The target is a DUF1643 domain-containing protein from Campylobacter, possibly represented here by just one domain.

Target sequence: MKNYDIYVYDEKCRYVLGKKSNSILLCIGVNPSIATDKKADRTIKKLENIIKFNNYESFVMLNIYPEISTNPNKLPYGYNVDIHNKNLEYINHILYEYKNADILACWGNLINIREYLHVLLKDIFTQDKFNKTRKWLCLGVTKTNNPRHPLYLKNDTKIMHFDMKKYLCKN

Starting minibinder sequence: MRVRRLTEEAEREGGLARVRVRAELRDSRGHTIYVSETVYSGSSSASAAASARPFIAIARRDLARRR

A model of the two together, with the target as the first chain:
């Protein structure tokens, strides 16, 4: 159990949850679950183990859409533009502050439960002023070529390169 | 009439200084109808507050737009 250094939320949304270090990884999932600055959920705990195996000290968890839900199937069928723009502002600051940090794509096939999620992801990528030199990583790819979600992976899962530009062109 | 309030508290936890900024919207009876928090840690309260400032600016603009 670890105390987290960065935690930004409101009633419906969690925008940022993470811990600072000299070896920090930026992680992007679909949407937040129940983790807070004082209590990790199963996904956060799994990521902590995986990044340690891959020689990262900490990570910041970000989300394509910030509405909190333990069941992504309960995400709205349309997105709220004001919520999305606020999420982009928080993510943009993280991308700027950690301009040299790698990004771990870990949203899984769940990105396909709502068509708008691919649009929102593209906005996140496009706003990154450092996307020409930013390294994108994953925990492997699914049969449908999505980067794997960490929840059921082994703690010794190896992080590998993810071709984000090719991914965005196909989707 | 709704009241907008933004408060900043300094804390120490686990040997680090922390800043907690709470943005609230309250109704005319004093009930909180919206809350957003930003928590940021640093080596000092001043350093934590400085690092949190961009997040706080976002929260302040959002609070100002709410009815």
């Amino acid at each position: 159990m670890k105390n987290y250094d960065i935690y930004v939320y409101d009633e419906k949304c969690r925008y940022v949850l993470g811990k600072k270090s000299n070896s920090i990884l930026l992680c992007i999932g679909v949407n937040p679950s129940i983790a807070t600055d004082k209590k990790a959920d199963r996904t956060i705990k799994k990521l902590e183990n995986i990044i340690k195996f891959n020689n990262y000290e900490s990570f910041v968890m970000l989300n394509i859409y910030p509405e909190i839900s333990t069941n992504p199937n309960k995400l709205p069928y349309g997105y709220n533009v004001d919520i999305h723009n606020k999420n982009l502002e928080y993510i943009n600051h993280i991308l700027y502050e950690y301009k040299n940090a790698d990004i771990l794509a870990c949203w899984g096939n769940l990105i396909n439960i709502r068509e708008y999620l691919h649009v929102l992801l593209k906005d996140i990528f496009t706003q990154d002023k450092f996307n020409k030199t930013r390294k994108w990583l994953c925990l492997g790819v699914t049969k449908t070529n999505n980067p794997r979600h960490p929840l059921y992976l082994k703690n010794d899962t190896k992080i590998m390169h993810f071709d984000m530009k090719k991914y965005l062109c196909k989707n | 009439m709704r009241v907008r309030r933004l408060t900043e508290e300094a804390e120490r936890e686990g040997g680090l200084a922390r800043v907690r900024v709470r943005a609230e919207l309250r109704d005319s009876r004093g009930h909180t109808i919206y809350v957003s928090e930003t928590v940021y840690s640093g080596s000092s309260s001043a350093s934590a507050a400085a690092s949190a400032r961009p997040f706080i600016a976002i929260a302040r603009r959002d609070l100002a737009r709410r009815r």

All structures and effects on binding described here came from computational prediction, and none was measured at the bench.

## Candidate 1: E37Y

With E37Y, predicted affinity fell sharply from that of the starting design. Binder Glu37, on the third strand, had paired backbone to backbone with target Tyr9, made a further hydrogen bond to it and packed against it. The tyrosine variant could not be placed on the target with confidence, so its contacts were unknown. A large, rigid ring may have been hard to fit where the binder and target strands met. The starting design remained the incumbent.

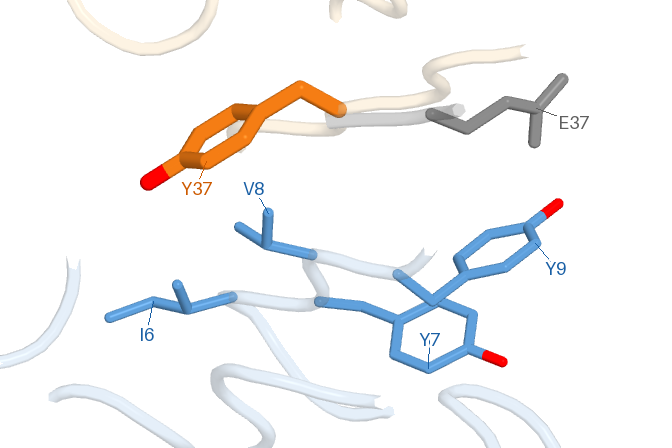
E37Y, with the variant overlaid on the earlier design's pose near target Ile6, Tyr7, Val8 and Tyr9, showing the old side chain in gray, the new one in orange and target residues in blue. Here and below, any dashes link polar atoms that lie close in one sampled model; the text goes by what most predictions agree on, which may be fewer bonds.

## Candidate 2: V35T

Predicted affinity rose with V35T, and this candidate became the incumbent. Binder Val35, also on the third strand, had formed a backbone hydrogen bond with target Glu11. Thr35 only grazed target Asp10 and Glu11, and elsewhere binder Arg20 lost its salt bridge to target Asp37. These losses did not explain the gain. Threonine keeps the branched shape of valine while exchanging a methyl for a hydroxyl, which may have suited the polar surroundings of this acidic target loop.

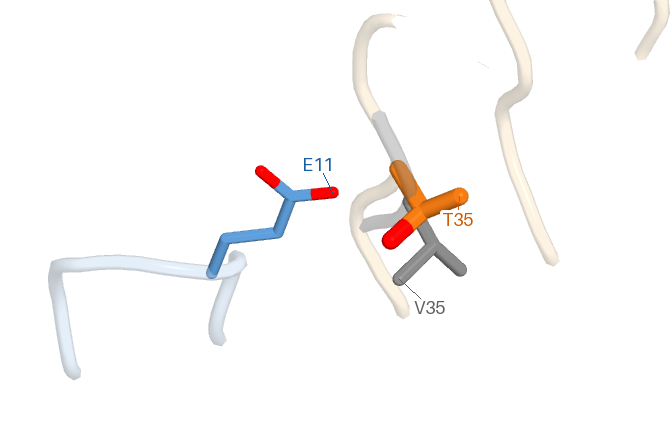
The V35T mutation beside target Glu11.

## Candidate 3: E37T

E37T raised predicted affinity and was carried forward together with V35T. Binder Thr37 kept the backbone pairing and the packing with target Tyr9, giving up only the additional hydrogen bond that glutamate had made. That bond was evidently dispensable. Threonine branches at its beta carbon and favors an extended backbone, so it may have steadied the paired strand. Taken with the tyrosine result, this suggested that the position preferred a compact side chain.

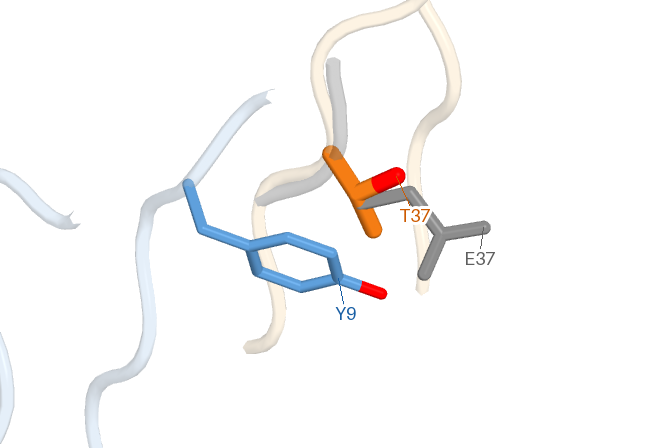
The E37T mutation next to target Tyr9.

## Candidate 4: Y34F

Y34F brought a steep fall in predicted affinity and was discarded. Binder Tyr34, on the third strand, had packed on target Asp10 and hydrogen bonded to both Asp10 and Lys86. Phe34 retained the packing but lost the hydrogen bonds, and farther along the strand binder Ser41 lost its backbone hydrogen bond to target Lys20. Because the two side chains differ only by a hydroxyl, that group was probably the important feature. A hydroxyl can both donate and accept hydrogen bonds, which suits a spot between an acid and a lysine.

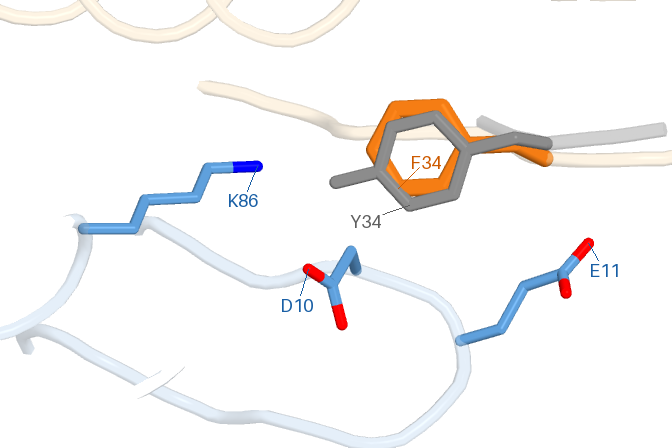
The Y34F mutation among target Asp10, Glu11 and Lys86.

## Candidate 5: R18V

Predicted affinity fell a long way with R18V, so the incumbent stood. Binder Arg18 had reached from the second strand to form a salt bridge with target Asp37. Valine, short and uncharged, made no lasting contact with the target, and the backbone hydrogen bond from binder Ser41 to target Lys20 was lost again. Binder Arg20 had already let go of target Asp37 in the V35T step, which may have left that acid especially dependent on Arg18 for a positive partner.

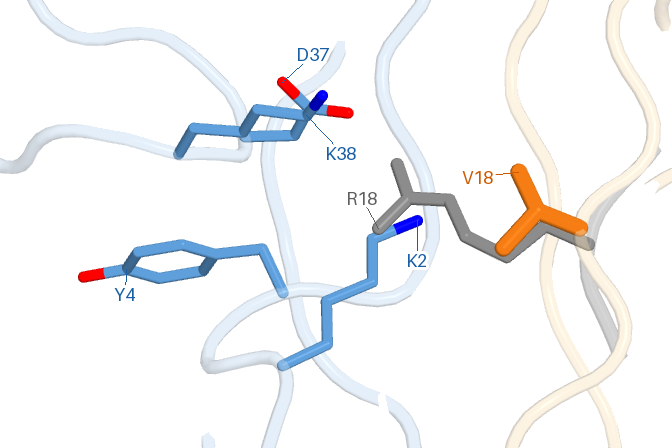
The R18V mutation with target Lys2, Tyr4, Asp37 and Lys38.

## Candidate 6: V39D

The V39D candidate showed a large fall in predicted affinity and was not kept. Binder Val39, on the third strand, had paired with the backbone of target Tyr7 and packed against that residue. Asp39 preserved the backbone bond but lost the packing and put a negative charge close to target Asp37. Binder Ser41 also lost its packing on target Asp5 and its bond to target Lys20. Charge repulsion, the missing nonpolar contact and aspartate's poor fit to strands could all have contributed.

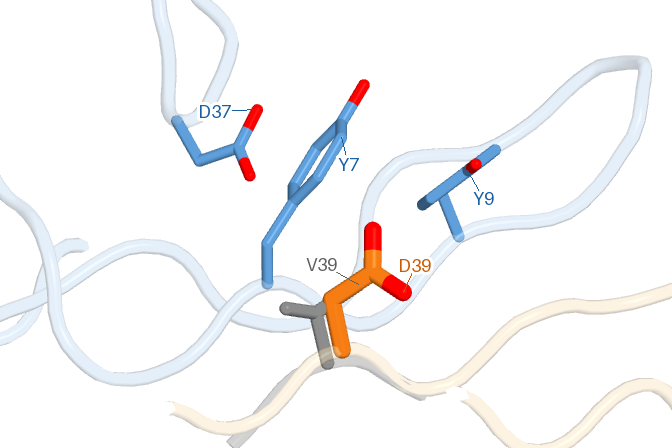
The V39D mutation near target Tyr7, Tyr9 and Asp37.

## Candidate 7: S51E

Under S51E, predicted affinity rose, and the mutation joined V35T and E37T in the incumbent. Binder Ser51, on the helix, had no persistent contact with the target. The longer, negatively charged Glu51 formed a salt bridge with target Lys20, a loop residue that binder Tyr40 and Ser41 also engaged. The gain plausibly came from this added charge pair, which recruited an idle position to the interface. Glutamate also tends to sit better in a helix than serine does.

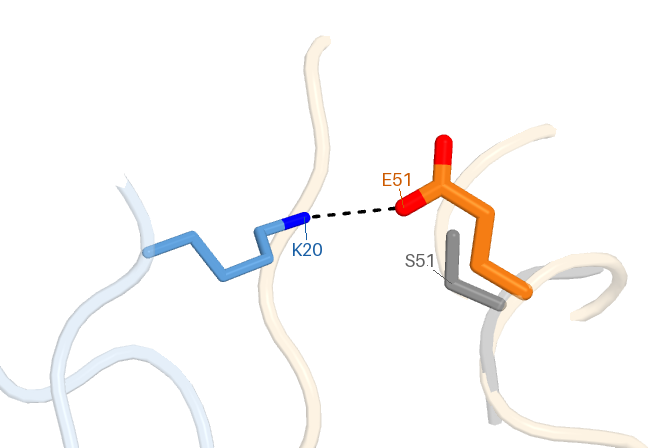
The S51E mutation with target Lys20.

## Candidate 8: L16I

L16I left predicted affinity about where it was and was not adopted. Binder Leu16, on the second strand, had only brushed target Asn3 and Asp5, and Ile16 brushed Asn3 alone. Moving the branch point of a nonpolar side chain apparently mattered little at this polar margin of the site, where neither residue packed closely on the target.

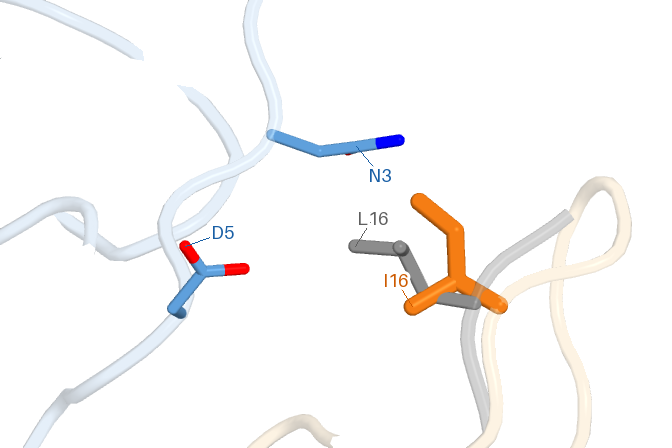
The L16I mutation near target Asn3 and Asp5.

## Candidate 9: A64R

Predicted affinity held steady with A64R, and the incumbent was retained. Neither alanine nor arginine at this position, late in the binder helix, kept up any contact with the target. The added length and positive charge found no partner, which probably explained the lack of effect.

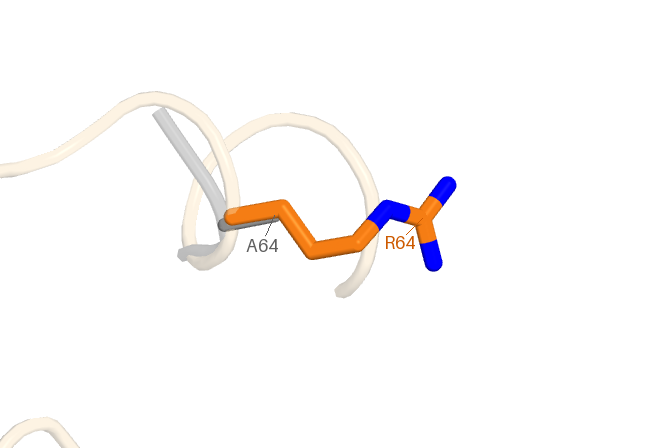
The A64R mutation, with no target residue near enough to be drawn.

## Candidate 10: I58M

I58M lowered predicted affinity and was set aside. Binder Ile58, on the helix, had packed against Glu89 and Tyr90 of a target helix. Met58 kept those contacts and extended to target His93, so the contacts alone did not account for the fall. One possibility was that the compact isoleucine already fitted well, while the flexible methionine had more freedom to lose on binding. Reaching more of the target did not in itself improve the prediction.

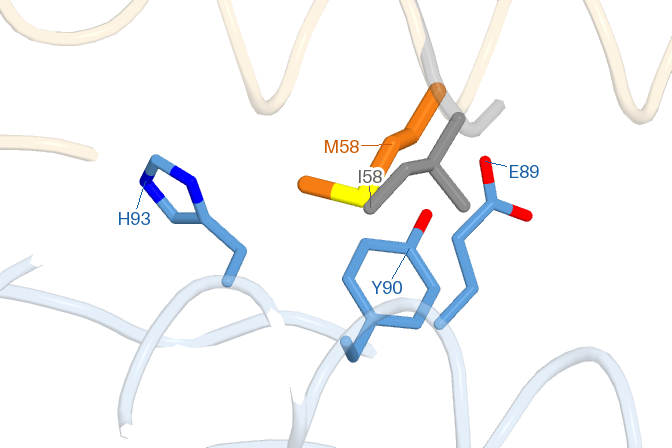
The I58M mutation against target Glu89, Tyr90 and His93.

## Candidate 11: S41I

A large fall in predicted affinity followed S41I, which was rejected. Binder Ser41, on the third strand, had paired with the backbone of target Asp5, packed on that residue and made a backbone hydrogen bond to target Lys20. Ile41 lost all of this and lay only in glancing contact with target Tyr4, Asp5 and Asp37. Its bulky, nonpolar side chain may have held the backbone away from its partners. Although isoleucine generally favors strands, this end of the pairing seemed to need something small.

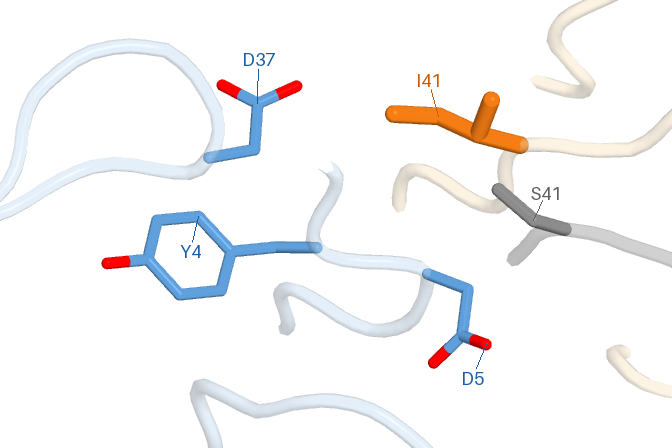
The S41I mutation among target Tyr4, Asp5 and Asp37.

## Candidate 12: T38V

With T38V, predicted affinity was essentially unchanged, and the incumbent stayed. Binder Thr38, on the third strand, had lightly touched target Tyr7 and Val8, whereas Val38 packed on Val8. Replacing a hydroxyl with a methyl was chemically reasonable next to a nonpolar residue, but the closer contact brought no clear benefit. The position appeared to accept either of these similarly shaped side chains.

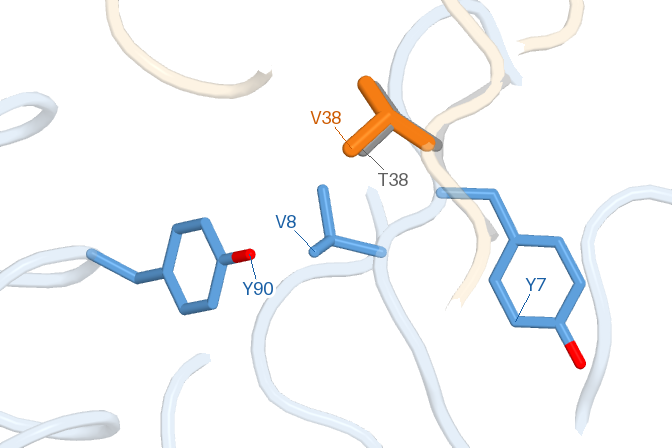
The T38V mutation near target Tyr7, Val8 and Tyr90.

## Candidate 13: L16M

L16M made no appreciable difference to predicted affinity and was not carried forward. The faint contacts of binder Leu16 with target Asn3 and Asp5 disappeared, and Met16 established no stable ones of its own. Leucine, isoleucine and methionine had now fared alike, suggesting that this second-strand position contributed little to the interface.

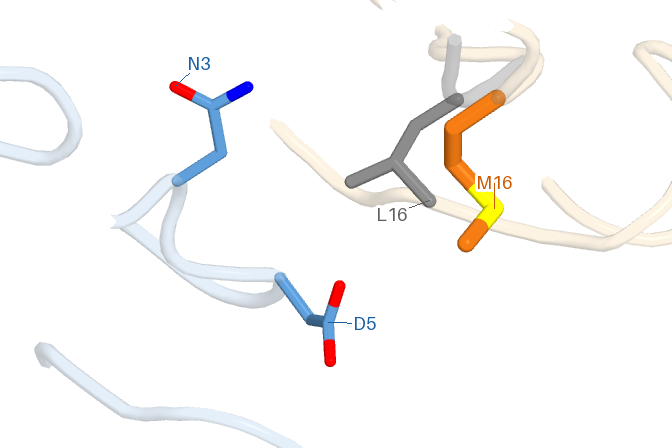
The L16M mutation beside target Asn3 and Asp5.

## Candidate 14: R65S

Predicted affinity stayed level after R65S, leaving the incumbent in place. In the incumbent, binder Arg65 at the end of the helix formed a salt bridge with target Glu89, while Ser65 had no sustained target contact. Salt bridges exposed to water often add little, and this may have been such a case. Binder Arg61 was also available to pair with the same glutamate.

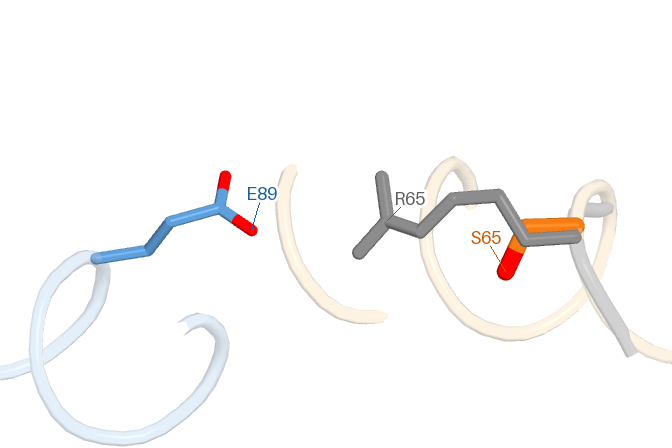
The R65S mutation with target Glu89.

## Candidate 15: Y34L

Y34L sent predicted affinity sharply down and was dropped. Binder Leu34 lost tyrosine's hydrogen bonds to target Asp10 and Lys86 as well as its packing on Asp10, and merely skimmed target Glu11.

Several changes elsewhere looked favorable. Binder Glu11 gained a salt bridge with target Lys38, binder Glu13 packed on target Asn3, binder Arg20 regained its salt bridge with target Asp37, and binder Arg66 was no longer close to the like-charged target Lys86. Together they did not compensate. Both leucine and phenylalanine lacked the hydroxyl, strengthening the inference that the tyrosine's hydrogen bonds anchored this part of the interface.

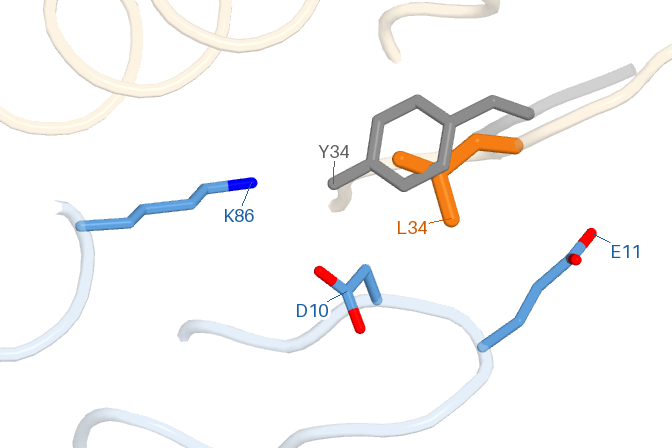
The Y34L mutation among target Asp10, Glu11 and Lys86.

## Candidate 16: R61E

The charge reversal R61E had little effect on predicted affinity and was not retained. Binder Arg61, on the helix, had formed a salt bridge with target Glu89, and Glu61 instead placed a like charge near it. The contacts would have suggested a penalty, so they did not explain the result. Water may have screened the charges, and binder Arg65 was still present as a possible partner for the target glutamate.

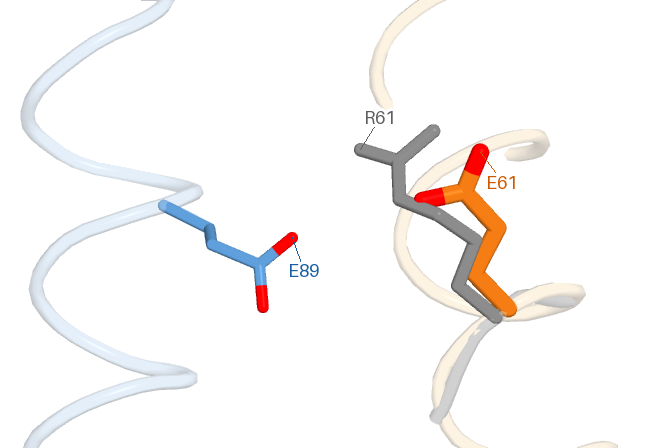
The R61E mutation next to target Glu89.

## Candidate 17: S36A

S36A neither raised nor lowered predicted affinity to a meaningful degree, and the incumbent was kept. Binder Ser36, on the third strand, had packed on target Asp10, while Ala36 made only slight contact with target Tyr9 and Asp10. Unlike the hydroxyl of binder Tyr34, this one had made no hydrogen bond to the target, which may be why it could be spared.

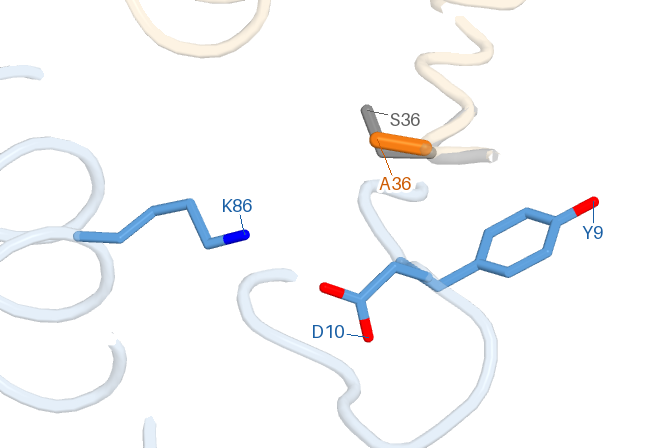
The S36A mutation near target Tyr9, Asp10 and Lys86.

## Candidate 18: R65Y

Predicted affinity was much the same with R65Y, so it did not replace the incumbent. The salt bridge from binder Arg65 to target Glu89 was lost, and the aromatic ring found no regular contact on the target. A small residue and a large one had now each removed this charge pair without evident cost, pointing to a permissive position at the end of the helix.

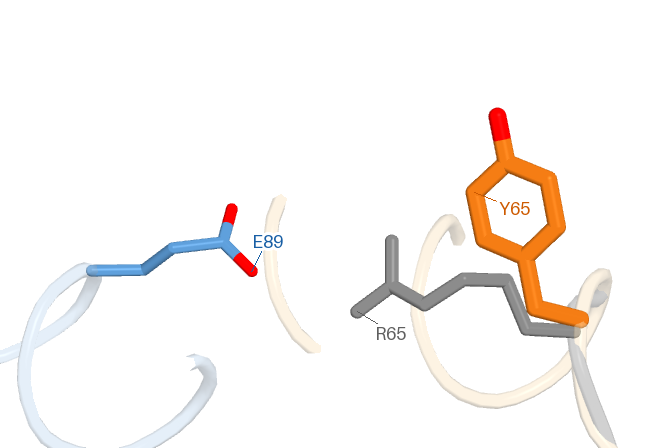
The R65Y mutation with target Glu89.

## The final design and what the target wants

The best design was candidate 7, carrying V35T+E37T+S51E. Its predicted affinity was far higher than that of the starting design, and its interface was modelled with confidence.

Final sequence: MRVRRLTEEAEREGGLARVRVRAELRDSRGHTIYTSTTVYSGSSSASAAAEARPFIAIARRDLARRR

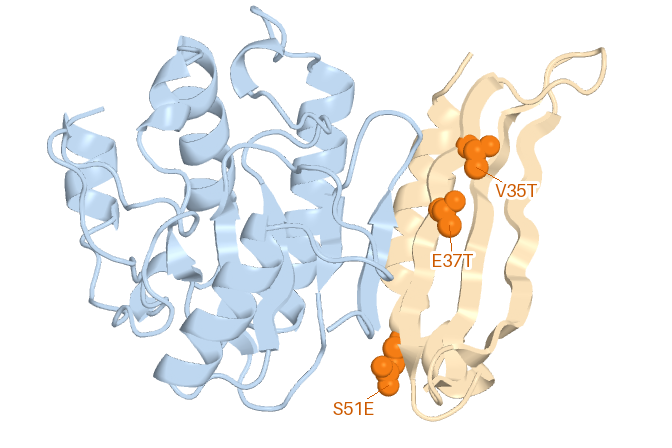
The whole final complex, with the target in pale blue, the binder in pale orange and the side chains changed by V35T+E37T+S51E as orange spheres.

The predictions favored a binder whose third strand paired with the target's, with binder positions 37, 39 and 41 bonded to the backbones of target Tyr9, Tyr7 and Asp5. The preferred side chains were compact: threonine at 37, nonpolar valine at 39 and small serine at 41. Binder Tyr34 appeared to need its hydroxyl for target Asp10 and Lys86, and threonine was favored over valine at 35 for reasons that remained unclear. The charges that seemed to matter were a long, positive side chain at binder position 18 for target Asp37 and an acid at 51 for target Lys20.

On the binder helix, isoleucine was preferred to methionine at 58, against target Glu89 and Tyr90. Binder Phe55 packed on target Ile6, Val8, Tyr90, His93 and Ile94, but it was never mutated, so its importance was inferred from the structure alone. The same held for binder Glu13, Arg20, Tyr40, Pro54 and Asp62. Binder positions 16, 36, 38, 61, 64 and 65 tolerated the mutations tried, although Arg61 and Arg65 were never removed together.

The predictions argued against bulky side chains at binder positions 37 and 41, a negative charge at 39 near target Asp37, and the loss of either Arg18 or the hydroxyl of Tyr34.